The target was tRNA(adenine(34)) deaminase from Marinobacterium.

Target sequence: MDISDTLAAELRSQFEGLEPDLRFRDEAQAMHACELALQSLLAGTYGVGALVMDDRHRVWAESGNEVLSGRFDSAAHAEMRVFDQLEARENKPPSQTLSLLVTLEPCPMCLSRALYAGIGEIIYLVEDGEGGMAHLRDHLPPALRELAQLCRFRRADVSAPLRELARQLSRAGLQAHREELMHQRAS

Starting nanobody, numbered sequentially: QVQLQESGGGLVQAGGSLRLSCAASGNISSDGVYGWYRQAPGKEREFVASINSGGRTRYADSVKGRFTISRDNAKNTVYLQMNSLKPEDTAVYYCAVLQKDGGDEILIKVYWGQGTQVTVSS

Computed backbone of the complex, before any changes:
Amino acid sequence: MDISDTLAAELRSQFEGLEPDLRFRDEAQAMHACELALQSLLAGTYGVGALVMDDRHRVWAESGNEVLSGRFDSAAHAEMRVFDQLEARENKPPSQTLSLLVTLEPCPMCLSRALYAGIGEIIYLVEDGEGGMAHLRDHLPPALRELAQLCRFRRADVSAPLRELARQLSRAGLQAHREELMHQRAS
Amino acid sequence: QVQLQESGGGLVQAGGSLRLSCAASGNISSDGVYGWYRQAPGKEREFVASINSGGRTRYADSVKGRFTISRDNAKNTVYLQMNSLKPEDTAVYYCAVLQKDGGDEILIKVYWGQGTQVTVSS
């Protein structure tokens, strides 16, 4: 058992003991996204979860990260997998009426995908100063900046314990995951 | 796996009372956390009240002192007693439950009812 397996078990225990506080607007759906993040972490990949929901909070697509949970797949970010699922459906609502809820601020790849998909709102639990692109969207190329102006961005309205859990899930095992990514570069 | 059925909505004069019920059926977990939400035309869905498995309740500031949530675990039913109703309480009221689904894995899901209309006239 390596150190990231032990940390994942501890985060599972914290998640199981967490009492959701439904006074926070996004708490219920964020619990769902964090569970997806936890499952990804337990599967040996990044602890990030995502879902797409409508204005009645019906979930139309959901996934965790799968970059490292099988054969390496650099595209298998949670958001990317969610949009793949969404775009395979024949009877989805108009994309502009849908919200992406993700545990960690989307990276440049995933933000760009969300903007091209026409999603109406992007909601994230935890800011990512190192890899996130939402807080830097004014620096996108002009065409993507125009798309970003059609999209609403906000931090999820969740309890502090749930936000902290999402933060820990997203940071768990980053050194080991970075080492695996460096291995992929040498392959 | 979980179905929620709201009832008890209707038309009421300001100052009046209504009692909403939410009956849960299917694979009900004893650990479920129930909530009532409401959505007025052109507004976003907002939290009204919640009750956990141990009976701890929470309320939106706008309804404190007027609304009471309760649950009957034997019947898998949650209630919202709404007193001193105001026109601003007019909305579709939704019941939701956040619970673990059955099986060997951690899988927390949110289930929603279809809603019941409450209309408070002046």

All structures and outcomes here are model predictions, and none has been tested experimentally.

## Candidate 1

The G35Y+S50G+R58L variant's predicted binding underperformed the parent, the starting nanobody. In the parent, G35 (CDR1) grazed target L22, S50 (CDR2) packed against it, and R58 (CDR2) formed a salt bridge with target D21. The variant could not be placed confidently, so the cause was unclear.

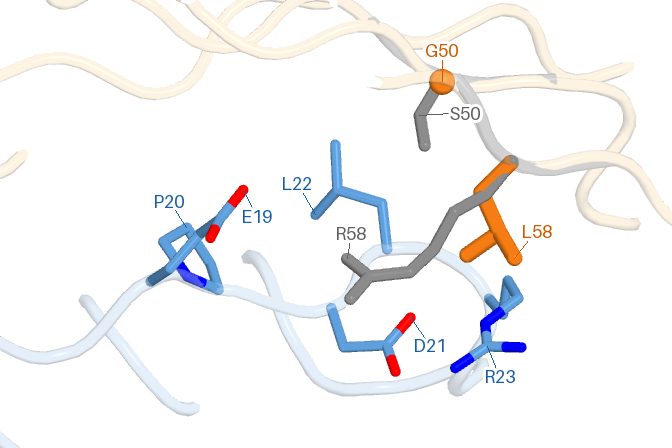
R58L and S50G laid onto the parent's pose near target D21, L22 and R23, with old side chains gray, new ones orange and target residues blue. Each close-up shows one of several predicted models, with close polar atoms joined by dashes; the text follows the consensus of the predictions, so the two can differ.

## Candidate 2

G35T+L98I was likely a major setback. L98 in CDR3 had rested against target P20 and M31. Both replacements branch close to the backbone and may have fitted poorly, but no reliable pose emerged to check this.

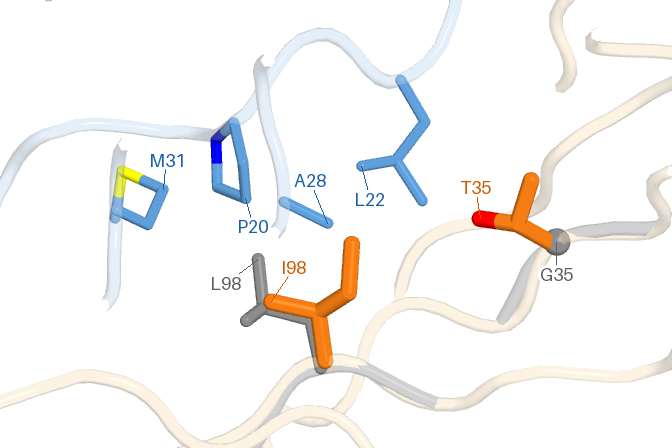
L98I and G35T laid onto the parent's pose near target P20, L22 and M31.

## Candidate 3

Modeling suggested that, upon S50T+I106V+L107R, the binder lost much of its affinity. In CDR3, I106 had packed against target R12 and E16, while the backbones of I106 and L107 hydrogen-bonded to target Q39 and E35, respectively. Valine offers less packing surface, though the uncertain pose left that explanation untested.

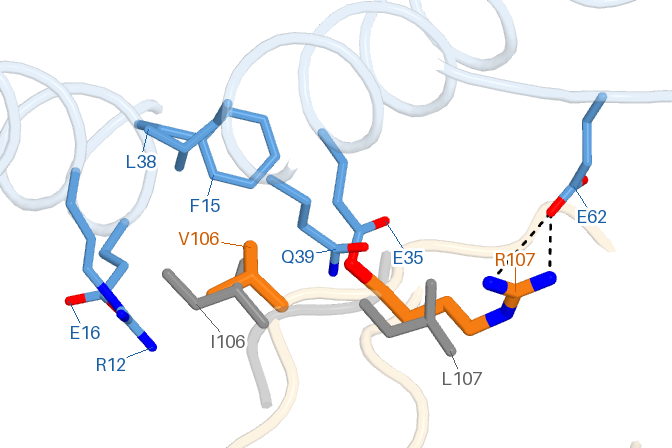
I106V and L107R near target R12, E16, E35 and Q39.

## Candidate 4

Our calculations indicated that S50V+R56M strongly disfavored complex formation. Methionine lacks the charge that let R56 (CDR2) pair with target E19, and valine added bulk beside target L22. Again, the binding mode was unresolved.

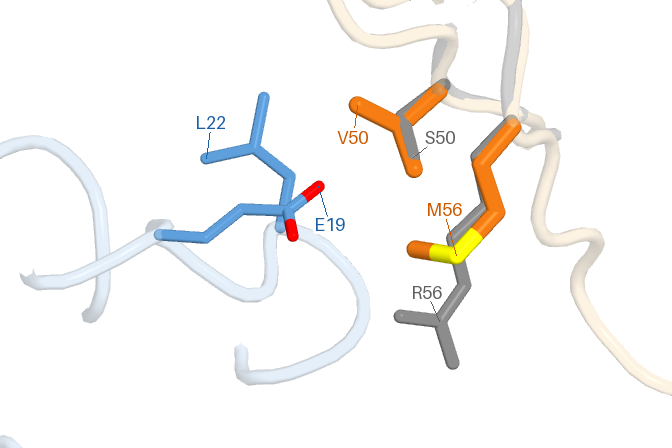
R56M and S50V laid onto the parent's pose near target E19 and L22.

## Candidate 5

The N52T+G102T+K109R variant was predicted to outperform the parent, and it became the new parent. K109 (CDR3) had only brushed target H32 and E62. R109 packed against and hydrogen-bonded to H32 and formed a salt bridge with E62, plausibly helped by arginine's longer reach and flat charged tip.

In CDR2, N52T traded a hydrogen bond to target E19 for packing against it. T102 (CDR3) made no lasting contact, and the binder's I108 gained packing on target E35. No mutation was tested alone, so the credit stayed shared.

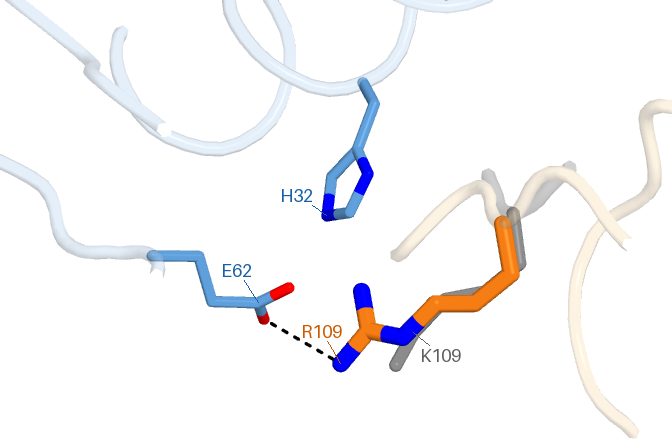
K109R beside target H32 and E62.

## Candidate 6

R56N+I108N+R109Y was likely a step backward. N56 lost the salt bridge to target E19. Y109 still lay against target H32, but without arginine's hydrogen bond or its pairing with E62. N108 formed backbone hydrogen bonds with target H32 and E35 but gave up isoleucine's packing on F15 and E35, apparently a poor exchange overall.

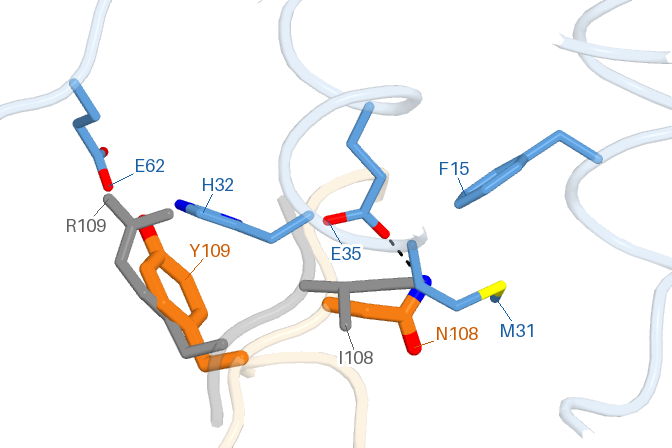
I108N and R109Y near target F15, H32, E35 and E62.

## Candidate 7

With Y34A+R56F, the binder's modeled affinity fell sharply. F56 no longer engaged target E19, and position 34 (CDR1) merely skimmed target L22 either way. New hydrogen bonds from the binder's Y37 and K100 to the target backbone did not compensate. These contacts hardly explained so large a drop; Y34 may have supported the nanobody's own structure.

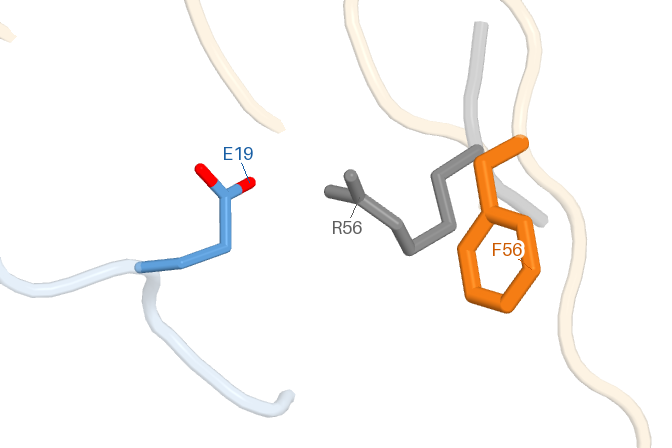
R56F near target E19.

## Candidate 8

Calculations indicated that R56H+R58N worked against complex formation. In this parent, both arginines paired with target E19, and R58 also paired with D21. H56 made no stable contact, N58 kept only packing on target R23, and I108 lost its packing on target E35. Removing both positive charges beside this acidic loop may have been costly.

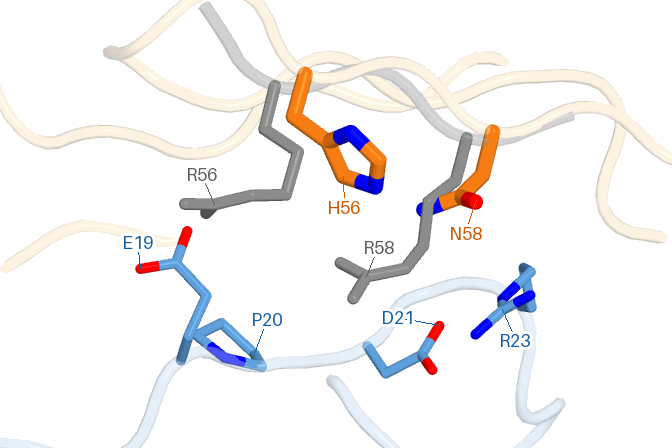
R58N and R56H near target E19, D21 and R23.

## Candidate 9

The L107N+R109N variant's predicted binding fell far below the parent's. L107 had packed against target E35, and R109 had engaged H32 and E62. Asparagine supplies neither leucine's nonpolar surface nor arginine's reach and charge, but no trustworthy pose showed which mattered.

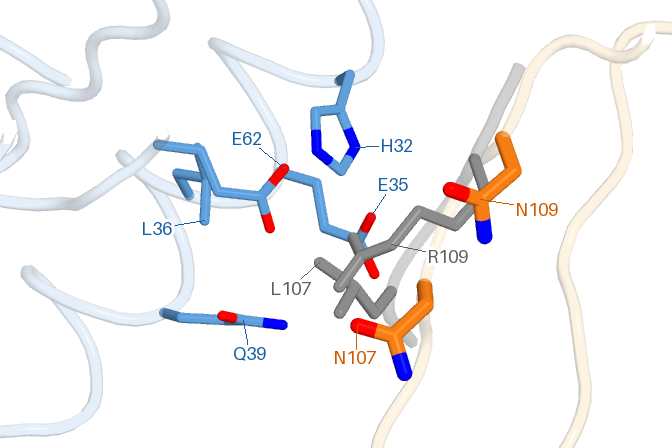
L107N and R109N near target H32, E35 and E62.

## Candidate 10

R58Y+Y59F was likely a setback. Y58 packed on target R23 but gave up the salt bridges to E19 and D21. Its CDR2 neighbor lost a faint contact with R23 on becoming phenylalanine. Elsewhere, L98 slipped off target A28, while framework R45 reached the target's R56 and I106 gained packing on target E16. Either mutation could have caused the decline.

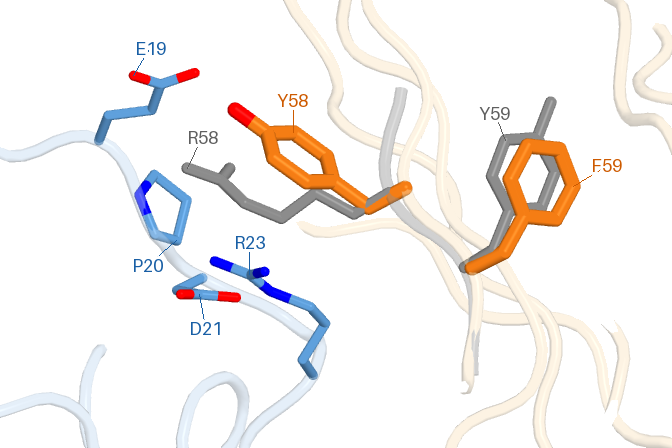
R58Y and Y59F near target E19, D21 and R23.

## Candidate 11

Modeling suggested that G35V+R109Y cost the binder much of its affinity, leaving no dependable pose. Y109 had been compatible with a defined pose in candidate 6, whereas each replacement of G35 had come with an unresolved one. That hinted at little room for a side chain at position 35, near target L22.

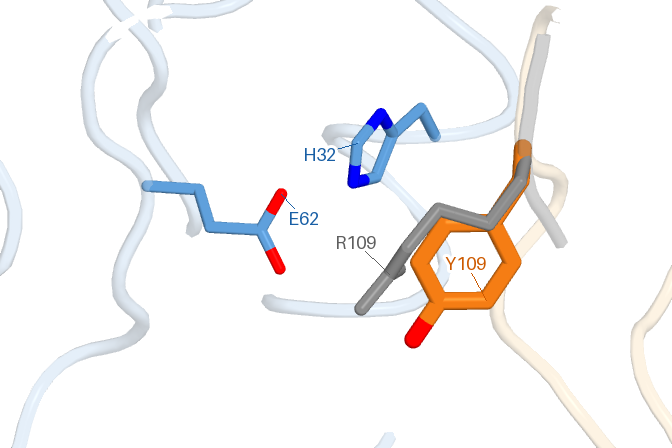
R109Y laid onto the parent's pose near target H32 and E62.

## Candidate 12

By our calculations, S50I+R58D+L98I strongly disfavored the complex, and its placement was uncertain. D58 would put a negative charge near target E19 and D21, inviting repulsion. The isoleucines also reshaped side chains that had packed against target L22 (S50) and P20, A28 and M31 (L98).

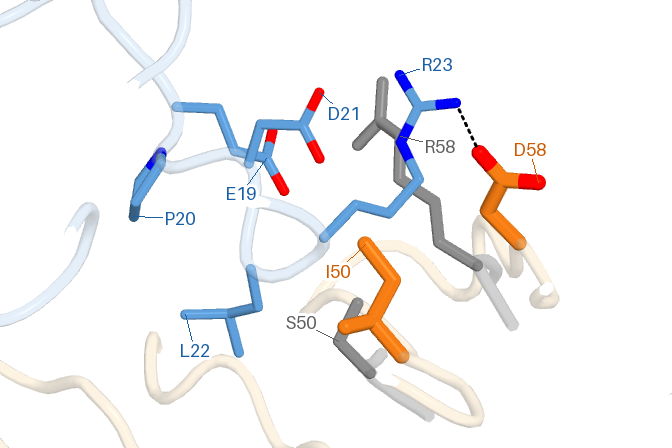
R58D and S50I near target E19, D21 and L22.

## Candidate 13

The R58L+R109I variant underperformed the parent in predicted binding. L58 kept the packing on target D21 and R23 without the salt bridges, while I109 lost hold of target H32 and E62. The binder's V33 and I108 also lost packing on target L22 and E35, respectively. Nonpolar replacements thus removed polar interactions and added nothing evident.

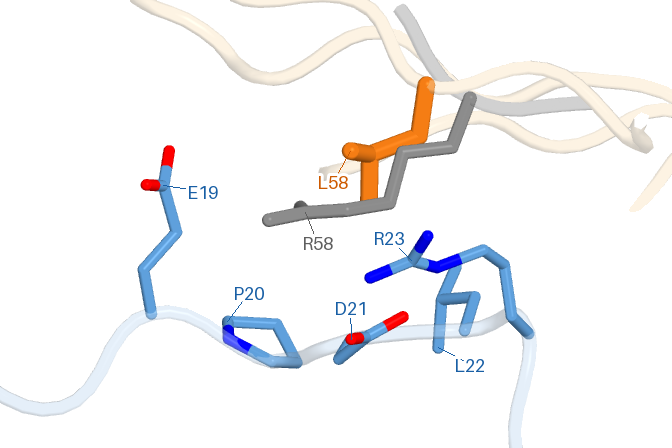
R58L near target E19, D21 and R23.

## Candidate 14

D104P+E105R was likely a large improvement, and it became the parent. Neither original CDR3 residue had held steady contact with the target. Now the P104 backbone hydrogen-bonded to target R12, and R105 packed against target E35 and Q39 while forming a salt bridge with E35. Reversing the charge plausibly suited this acidic spot, and proline may have stiffened the loop usefully.

The binder's Y37 and K100 gained hydrogen bonds to the backbone of target L22 and F15, respectively, and L98 added packing on L22. Meanwhile, I108 let go of target E35 and R109 lost its salt bridge to target E62, so those contacts appeared dispensable here.

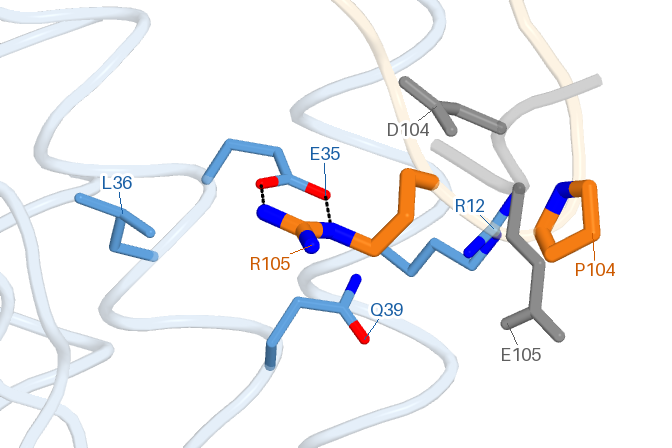
E105R and D104P near target R12, E35 and Q39.

## Candidate 15

Modeling suggested that the binder gained affinity upon R58Y+L107I, and both mutations were carried forward. Y58 kept the packing on target R23, dropping arginine's salt bridge to D21 but also its like-charge clash with R23. Position 107 had no steady contact before or after, while I108 exchanged packing on target F15 for A28.

Relieved repulsion may have helped, but R58Y had also appeared in the unfavorable candidate 10. Its value could depend on the remodeled CDR3, or the companion mutations could explain the difference.

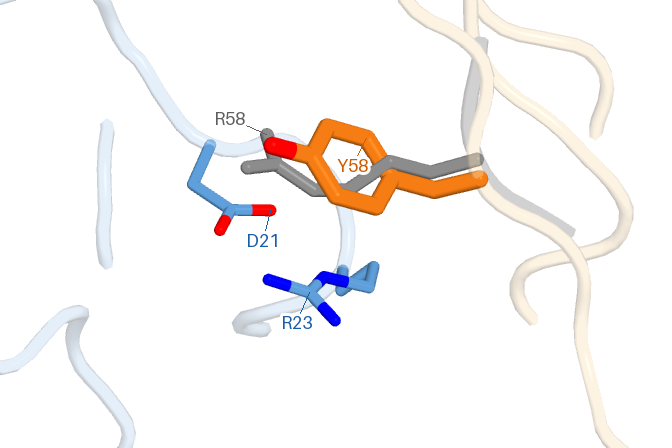
R58Y beside target D21 and R23.

## Candidate 16

Our calculations indicated that Y34V+L98W+I108Q heavily disfavored complex formation, and the pose shifted. W98 packed on target E19, P20 and M31, losing leucine's contacts with L22 and A28. Q108 left target A28 and M31 for F15, hydrogen-bonding to its backbone. V34, like Y34, scarcely reached target L22.

Framework E44 gained a salt bridge to target R25, but V33, T52 and K100 lost contacts with target P20, E19 and F15, respectively. Extra bulk and polarity on this nonpolar patch may have displaced the binder.

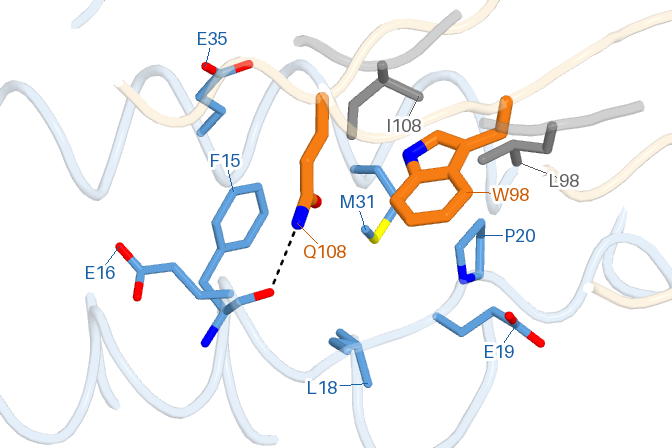
L98W and I108Q near target F15, E19, P20 and M31.

## What the predictions favored

The best design was candidate 15, carrying N52T+R58Y+G102T+D104P+E105R+L107I+K109R. It had a confidently modeled interface and was predicted to bind far better than the start.

Final sequence: QVQLQESGGGLVQAGGSLRLSCAASGNISSDGVYGWYRQAPGKEREFVASITSGGRTYYADSVKGRFTISRDNAKNTVYLQMNSLKPEDTAVYYCAVLQKDTGPRIIIRVYWGQGTQVTVSS

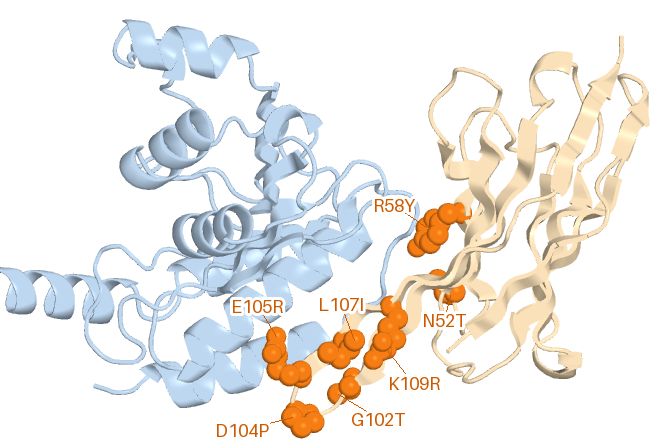
The final complex, with the target pale blue, the binder pale orange and side chains that differ from the start as orange spheres.

The predictions favored a close fit around the target's E19–R23 loop. The binder's V33, F47, S50 and L98 packed around target L22, Y37 hydrogen-bonded to its backbone, and T52 and Y58 lay against target E19 and R23. Aliphatic L98 and I108 covered the adjoining nonpolar surface at target A28 and M31.

Along the target's helices, the models favored a positive R105 facing E35 and a hydrophobic I106 against R12, F15 and E16. Backbone hydrogen bonds completed the fit: G103 and P104 to target R12, I106 to target E35, and K100 to the target's main chain at F15, E16 and L18.

Every candidate that changed Y34, G35, S50, R56, L98 or I108, or replaced R109, fared worse, although always with other mutations present and although R56 and R109 were not among the final design's main contacts. The predictions therefore favored keeping these residues, and avoiding bulk at 35 and 50, a reshaped side chain at 98, polarity at 108, and negative charge facing the target's E19, D21 or E35.